User: The target is the Antitoxin SocA-like Panacea domain-containing protein from Bifidobacteriaceae.

Target sequence: MTTSLDIAAWLVSHHGNNASLSNLSLNKLCYFAQVTALSTDGKTLFDDDIQAWEYGPVCPAVYHAYKHYGRLPVRAPESHVPTLSERENRIMEKTWEKYGWLSPFDLVRLSHRKGCAWSKTYKAGENATISPQLILDSDDVKGFDASATFAHAVIETKARYSNTLRLLEDS

Starting minibinder: DLLEELKAEFAKMLLKTLKEMGVDDEKIMEEAKKSIKEVLDSDDPDFSGEAARKVLEKAAEAKIEEKLNQ

A model of the two together, with the target as the first chain:
């Protein structure tokens, strides 16, 4: 059975050199991988606990394995990198396509949306479990507006202004 | 602690983006840092795409205006 640590190790191994992954972003991406699995075929990707912490969903096993990086980018997997099944690979490809380009702020903001599983679970001072059934019944499985994200604002603004700024610089 | 990490990353990513766009004039960057600080000093900081767009557009438009006046 694939674990949350397996998913984190896979993410770091396959994307850690081209994306700035942190303990924060890894935890959110592991959560959204589970959302993607449940959205796709109603089955979990991993059975490890997901808990509602102040700044969003956390897989405690992943958090503790990577917390020694603090604020720094994660440079290497903290566990064996798994060989994923065909199903698991498709789920991870979908996850990365949908969420992998997002900033840590986008990932936190998405998890905090009203109607999402974290918002229905979170209580200050508790690390309550976010159940797979709650995720299925939540707005997490309904997607999000990509145009409202921080990541999109950066991409769009760079594209809109870069040609003009370059031409003016050459003059 | 995590909030402070998000604030630092928000500022870092916006300033990096401005540098990549060629908007690194001292006065323009100073105003951008001021705008970022205003966003981050609120009780509920707005990390949205709209907040990011406002900071980036203001700085880019100031750079364009500067070039057009040379």
């Amino acid at each position: 059975m694939t674990t949350s640590l397996d998913i984190a190790a896979w993410l770091v191994s396959h994307h850690g050199n081209n994306a700035s992954l942190s303990n924060l972003s890894l935890n959110k991406l592991c959560y959204f991988a589970q959302v993607t699995a449940l959205s796709t075929d109603g089955k979990t990707l991993f059975d490890d606990d997901i808990q509602a912490w102040e700044y969003g969903p956390v897989c405690p096993a992943v958090y503790h394995a990577y917390k020694h990086y603090g604020r720094l980018p994660v440079r290497a997997p903290e566990s064996h990198v798994p060989t994923l099944s065909e199903r698991e690979n498709r789920i991870m490809e979908k996850t990365w396509e949908k969420y992998g380009w997002l900033s840590p702020f986008d990932l936190v903001r998405l998890s905090h949306r009203k109607g999402c599983a974290w918002s229905k679970t979170y209580k200050a001072g508790e690390n309550a479990t976010i159940s797979p059934q709650l995720i299925l019944d939540s707005d997490d499985v309904k997607g999000f507006d990509a145009s409202a994200t921080f990541a999109h604002a950066v991409i769009e603004t760079k594209a809109r202004y870069s040609n003009t700024l370059r031409l003016l610089e050459d003059s | 602690d995590l909030l402070e990490e998000l604030k630092a990353e928000f500022a870092k990513m916006l300033l990096k983006t401005l540098k990549e766009m060629g908007v690194d004039d001292e006065k323009i960057m100073e105003e951008a840092k001021k705008s970022i600080k205003e966003v981050l000093d609120s009780d509920d900081p707005d990390f949205s795409g709209e907040a990011a767009r406002k900071v980036l557009e203001k700085a880019a438009e100031a750079k364009i205006e500067e070039k057009l006046n040379q």

Expert: All structures and effects here are computed predictions, with nothing measured in a lab.

User: Is mutating the binder with L3F and E5D deleterious to binding of the target?

Expert: No, the pair is predicted to be neutral. F3 rests against target Y55 as the leucine does, and D5 stays against target R71 while adding a salt bridge. That charge pairing brings no net gain here, so the starting design remains the incumbent.

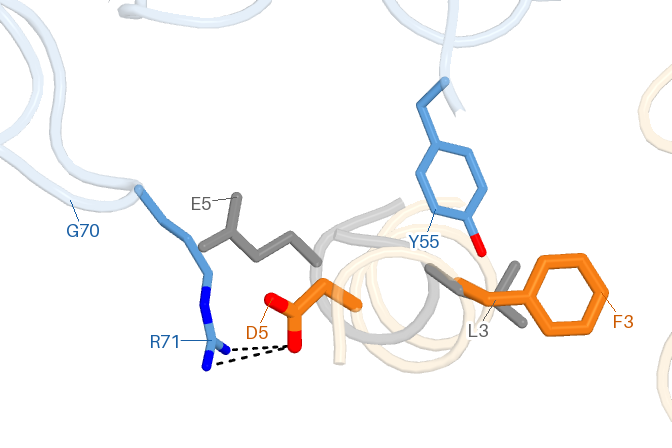
L3F and E5D near target Y55 and R71, with old side chains gray, new ones orange and target residues blue. Here and below, any dashes link polar atoms that lie close in one sampled model; the text follows the consensus of the predictions, so the two can differ.

User: Is E5N with I64L likely to be harmful to binding?

Expert: Yes, it is predicted to be harmful, and the candidate is dropped. N5 hydrogen-bonds to target R71 but has no charge to complement it. L64 keeps target Y161 and T164 but loses L168, which binder L68 picks up. Either the missing charge or the altered side-chain shape could be responsible.

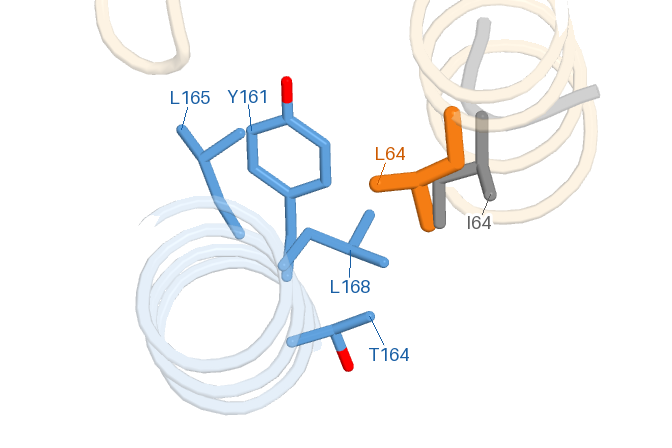
I64L beside target Y161, T164, L165 and L168.

User: Would you expect E61D with L68I to help this binder engage the target?

Expert: No, modelled engagement seems unaffected, so the incumbent stays. The shorter D61 no longer lies against target Y161 but still hydrogen-bonds to it. Binder L68 only grazes target L168, so there is probably little to lose when I68 makes no lasting contact.

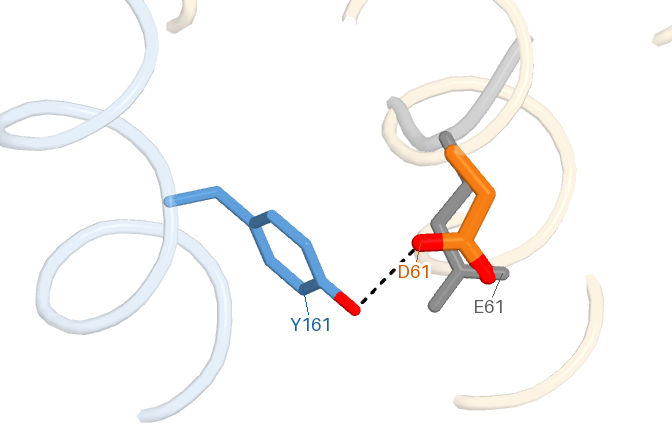
E61D next to target Y161.

User: Would the binder bind better or worse after E20K and I64F?

Expert: Far worse, by the prediction, and neither is kept. In the incumbent, E20 forms a salt bridge with target K158, and I64 nestles among target Y161, T164 and L168. The candidate cannot be placed reliably, so its contacts are unknown. Repulsion between lysines and crowding by the phenyl ring are plausible guesses.

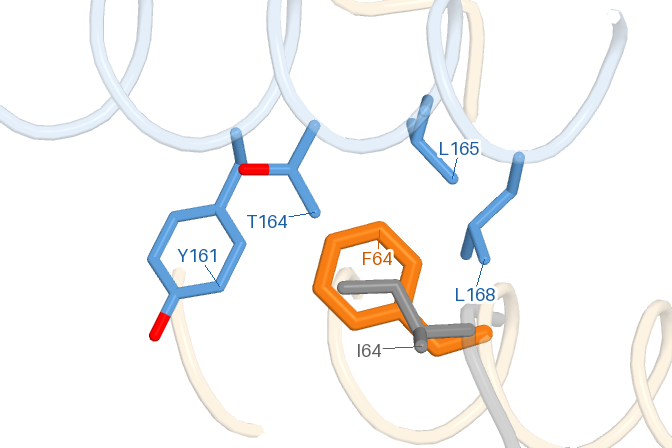
I64F with target Y161, T164, L165 and L168.

User: Does the variant with L6K and E9D hold on to the target more tightly?

Expert: Seemingly not; its predicted grip loosens, and the incumbent stands. Binder L6 sits against target L24 and F105, whereas K6 only brushes F105 and H112. D9 trades target F105 for a salt bridge with R71, while binder L2, E5 and M21 lose contacts. Putting a charge into a hydrophobic patch may unsettle the first helix.

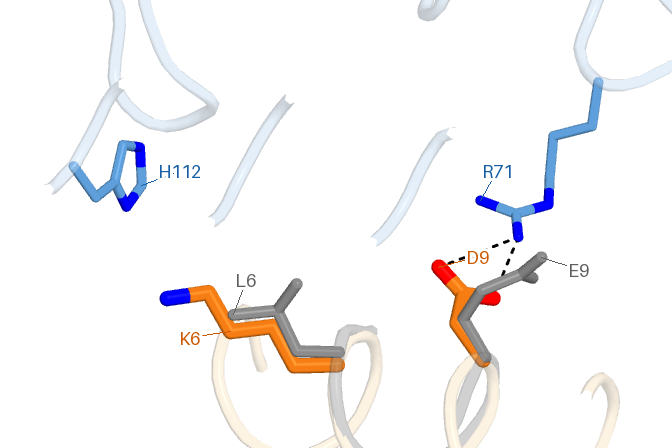
L6K and E9D near target R71 and H112, with the old binder laid onto the new pose.

User: Do E5D and A60L make this binder stickier to the target?

Expert: Yes, it is predicted to be stickier, and this candidate becomes the incumbent. D5 again adds a salt bridge with target R71. In the third helix, L60 meets target Y161 as the alanine does, but offers the ring more hydrophobic surface. The neutral result for E5D with L3F hints that A60L matters, though it is not tested alone.

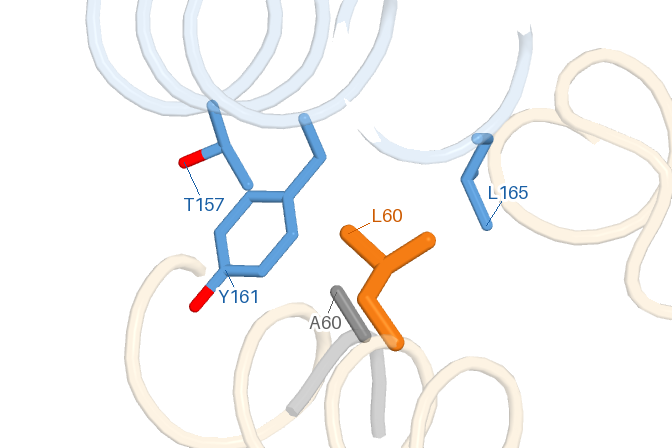
A60L among target T157, Y161 and L165.

User: Is E9F with T17D deleterious to binding of the target?

Expert: Yes, strongly deleterious in the prediction, so both are discarded. F9 keeps target F105 and adds P104, while binder M13 loses its contact with F105. D17 retains the threonine's contacts with target V154 and K158 and gains a salt bridge to the lysine. Stripping water from a carboxylate beside the valine may cost more than that bridge repays.

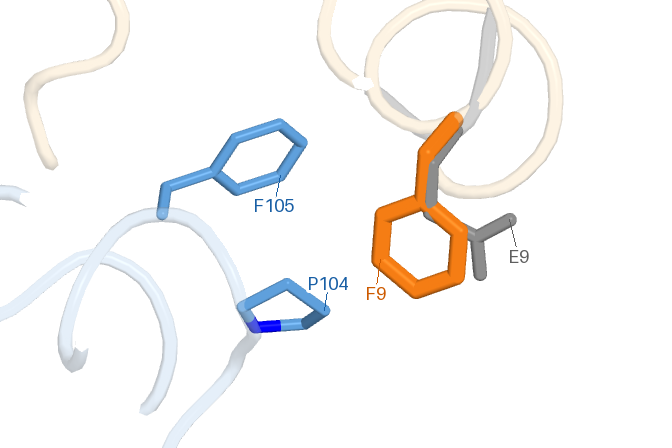
E9F beside target P104 and F105.

User: Is T17D with E61A likely to be harmful to binding?

Expert: Yes, the expected harm is large, and the incumbent is unchanged. D17 again sits by target V154 and pairs with K158. A61 gives up both the hydrogen bond and the packing with target Y161, and binder M21 and E57 also lose that ring. Aspartate at 17 looks increasingly suspect, but the losses around the tyrosine could matter too.

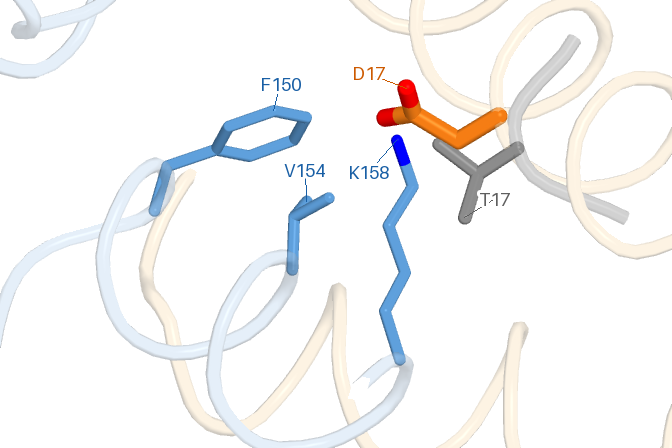
T17D near target F150, V154 and K158.

User: Would you expect E9M and F10Y to help this binder engage the target?

Expert: No, predicted engagement is about the same, and neither carries forward. M9 adds target P104 to the existing F105 contact, and Y10 touches target F105 and F150 as the phenylalanine does. Binder L6 loses target L24. Keeping an aromatic ring at 10 probably preserves the local fit.

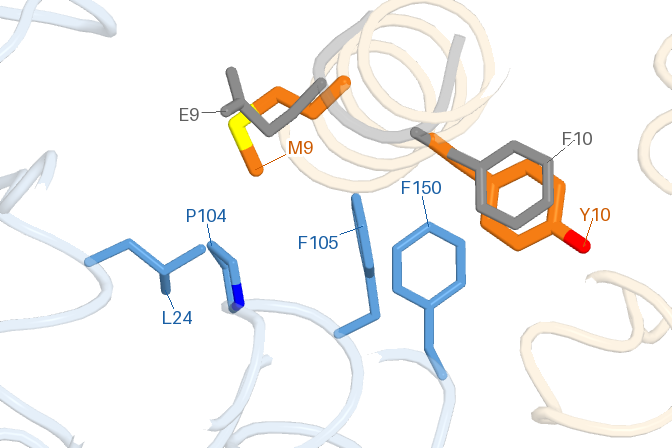
E9M and F10Y with target L24, P104, F105 and F150.

User: Would the binder bind better or worse after L3I and L56I?

Expert: Much worse, as computed, so the candidate is set aside. I3 still meets target Y55. Binder L56 spans target V154 and T157, but I56 reaches only T157, and a new contact between binder L6 and target V108 does not compensate. Isoleucine branches closer to the backbone, which may spoil the fit despite its similar hydrophobicity.

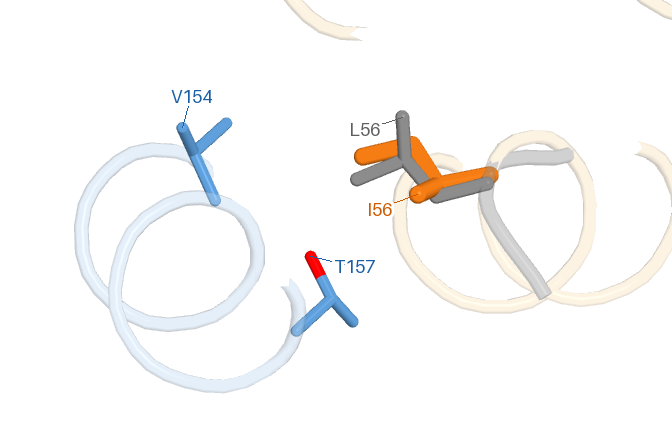
L56I beside target V154 and T157.

User: Does the variant with L2E and G49A hold on to the target more tightly?

Expert: Seemingly not; its modelled grip stays similar, and the incumbent remains. E2 preserves the leucine's contacts with target L24 and Y55 and adds a salt bridge to K28. A49, like the glycine, only skims target A148, T149, F150 and A153. The contacts do not explain why the new bridge yields no gain.

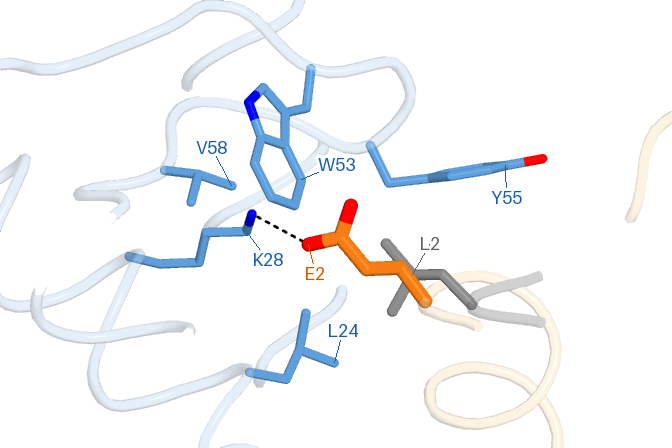
L2E among target L24, K28, W53 and Y55.

User: Do K67M and L68F make this binder stickier to the target?

Expert: No, it is predicted to be far less sticky, and both are dropped. Near the end of the third helix, M67 keeps target L168 and adds E169, but has no positive charge to offer that glutamate. F68 loses the leucine's contact with target L168. Lost charge attraction or an ill-fitting ring might contribute, though the size of the drop is hard to explain.

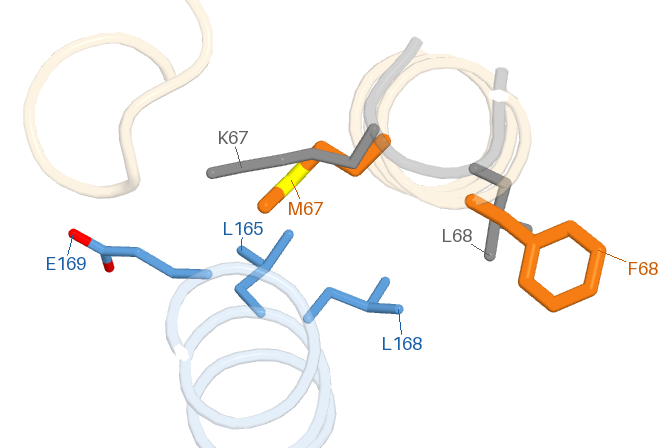
K67M and L68F near target L165, L168 and E169.

User: Is L60M with E61L deleterious to binding of the target?

Expert: Yes, the computed effect is severely deleterious, so the incumbent holds. M60 keeps target Y161 and also reaches T157. L61 still lies against that tyrosine but cannot hydrogen-bond to it. This bond may be important: it survives in the neutral E61D candidate and vanishes in the much poorer E61A and E61L candidates, although each carries another mutation.

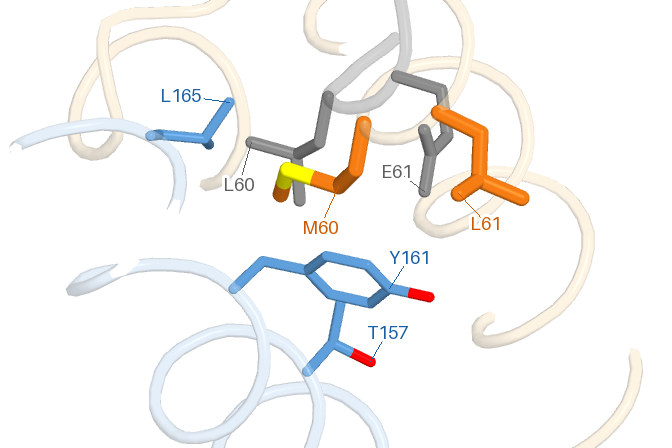
L60M and E61L with target T157, Y161 and L165.

User: Is L2E with M13R likely to be harmful to binding?

Expert: No, it is predicted to be beneficial, and both mutations join the incumbent. E2 keeps target Y55 and exchanges the L24 contact for a salt bridge with K28. R13 touches target S103, F105 and F150, as the methionine does. Arginine can lay its flat, charged end against aromatic rings, a possible reason this candidate gains where L2E with G49A does not.

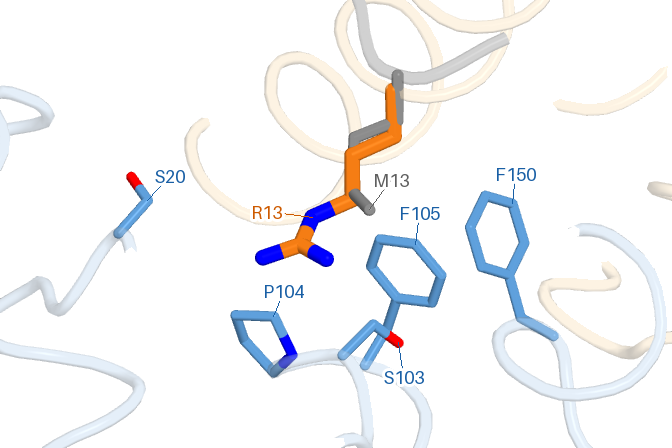
M13R among target S20, S103, F105 and F150.

User: Would you expect E2K and L6I to help this binder engage the target?

Expert: No, they are expected to hinder engagement and are not adopted. K2 loses the salt bridge to target K28, now a like charge, and hardly reaches Y55. I6 keeps target L24, Y55 and F105 but loses P104 and V108. Both the charge reversal and the reduced packing could contribute.

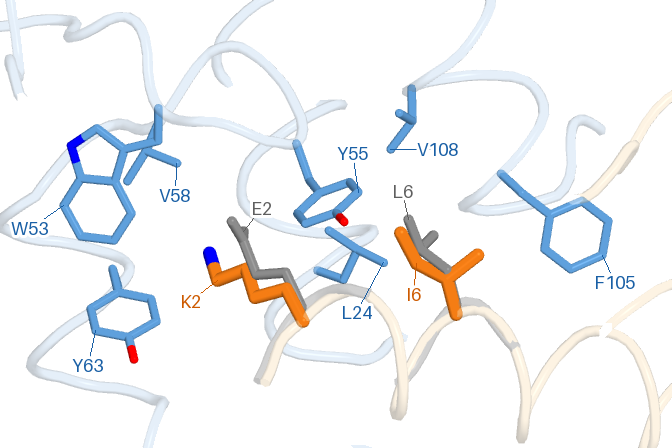
E2K and L6I near target L24, Y55, F105 and V108.

User: Would the binder bind better or worse after L6I and R13K?

Expert: Far worse, according to the model, leaving the incumbent in place. I6 again loses target P104. K13 retains target F150 but lets go of S103 and F105, suggesting that positive charge alone cannot replace arginine's shape. Since L6I appears in both this candidate and the previous one, it may share the blame.

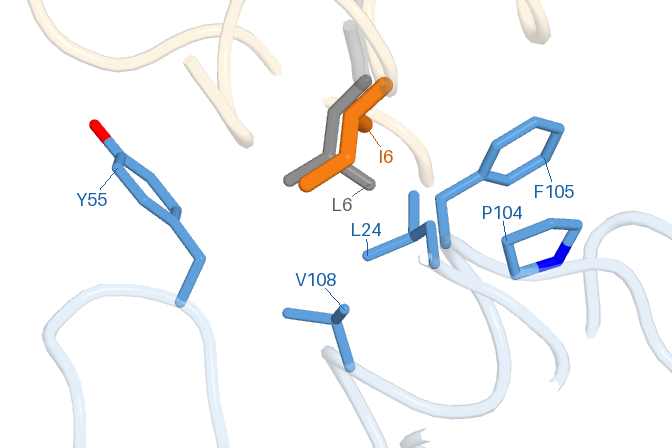
L6I with target L24, Y55, P104, F105 and V108.

User: Does the variant with E9D and F47M hold on to the target more tightly?

Expert: Seemingly yes; its predicted grip tightens, and it becomes the incumbent. The shorter D9 keeps target P104 but leaves F105, as do binder F10 and R13. In a binder loop, M47 takes over the phenylalanine's contact with target F105. Flexible methionine may fit that ring more comfortably, but the contacts do not clearly explain the gain or separate the mutations.

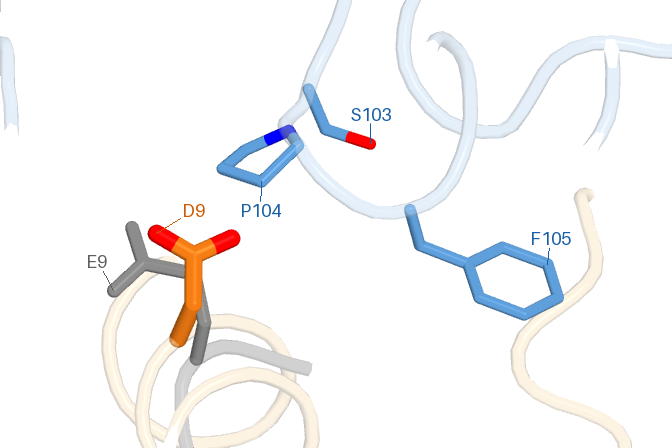
E9D beside target S103, P104 and F105.

User: Which design is best overall, and what does this target want from a binder?

Expert: The best is the incumbent carrying L2E, E5D, E9D, M13R, F47M and A60L. It is predicted to bind far better than the start, with a confidently modelled interface.

Final sequence: DELEDLKADFAKRLLKTLKEMGVDDEKIMEEAKKSIKEVLDSDDPDMSGEAARKVLEKALEAKIEEKLNQ

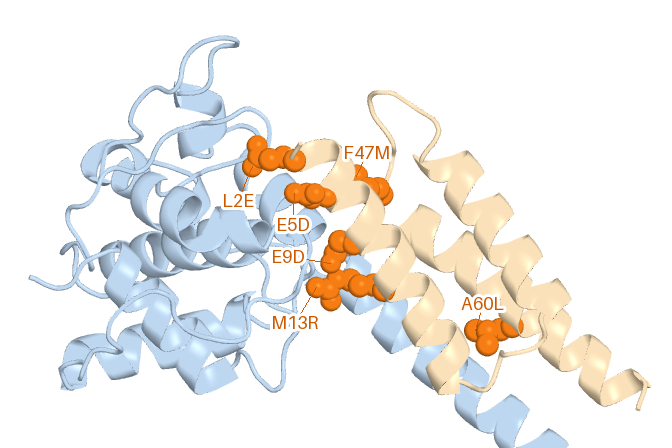
The final complex, with the target pale blue, the binder pale orange and side chains that differ from the start as orange spheres.

The predictions favor closely fitted hydrophobic side chains on the binder's first and third helices, flanked by complementary charges. Because the mutations come in pairs, preferences at single positions are inferences.

On the first helix, they favor acids at 2, 5 and 20, facing target K28, R71 and K158 respectively. Leucine at 6 suits the patch around target L24, Y55 and F105. An aromatic ring at 10 and arginine at 13 meet target F150, while aspartate at 9 and the loop's methionine at 47 together suit target P104 and F105.

On the third helix, they favor leucine at 56 against target V154 and T157. Target Y161 is best surrounded by leucine at 60, isoleucine at 64 and a hydrogen-bonding acid at 61, and target L168 by lysine at 67 and leucine at 68.

The predictions argue against lysine at binder positions 2, 6, 13 and 20, aspartate at 17, isoleucine at 6 and 56, nonpolar residues at 61, and phenylalanine at 64 and 68. An added salt bridge or a conservative swap is no guarantee of better predicted binding, since shape appears to matter alongside charge.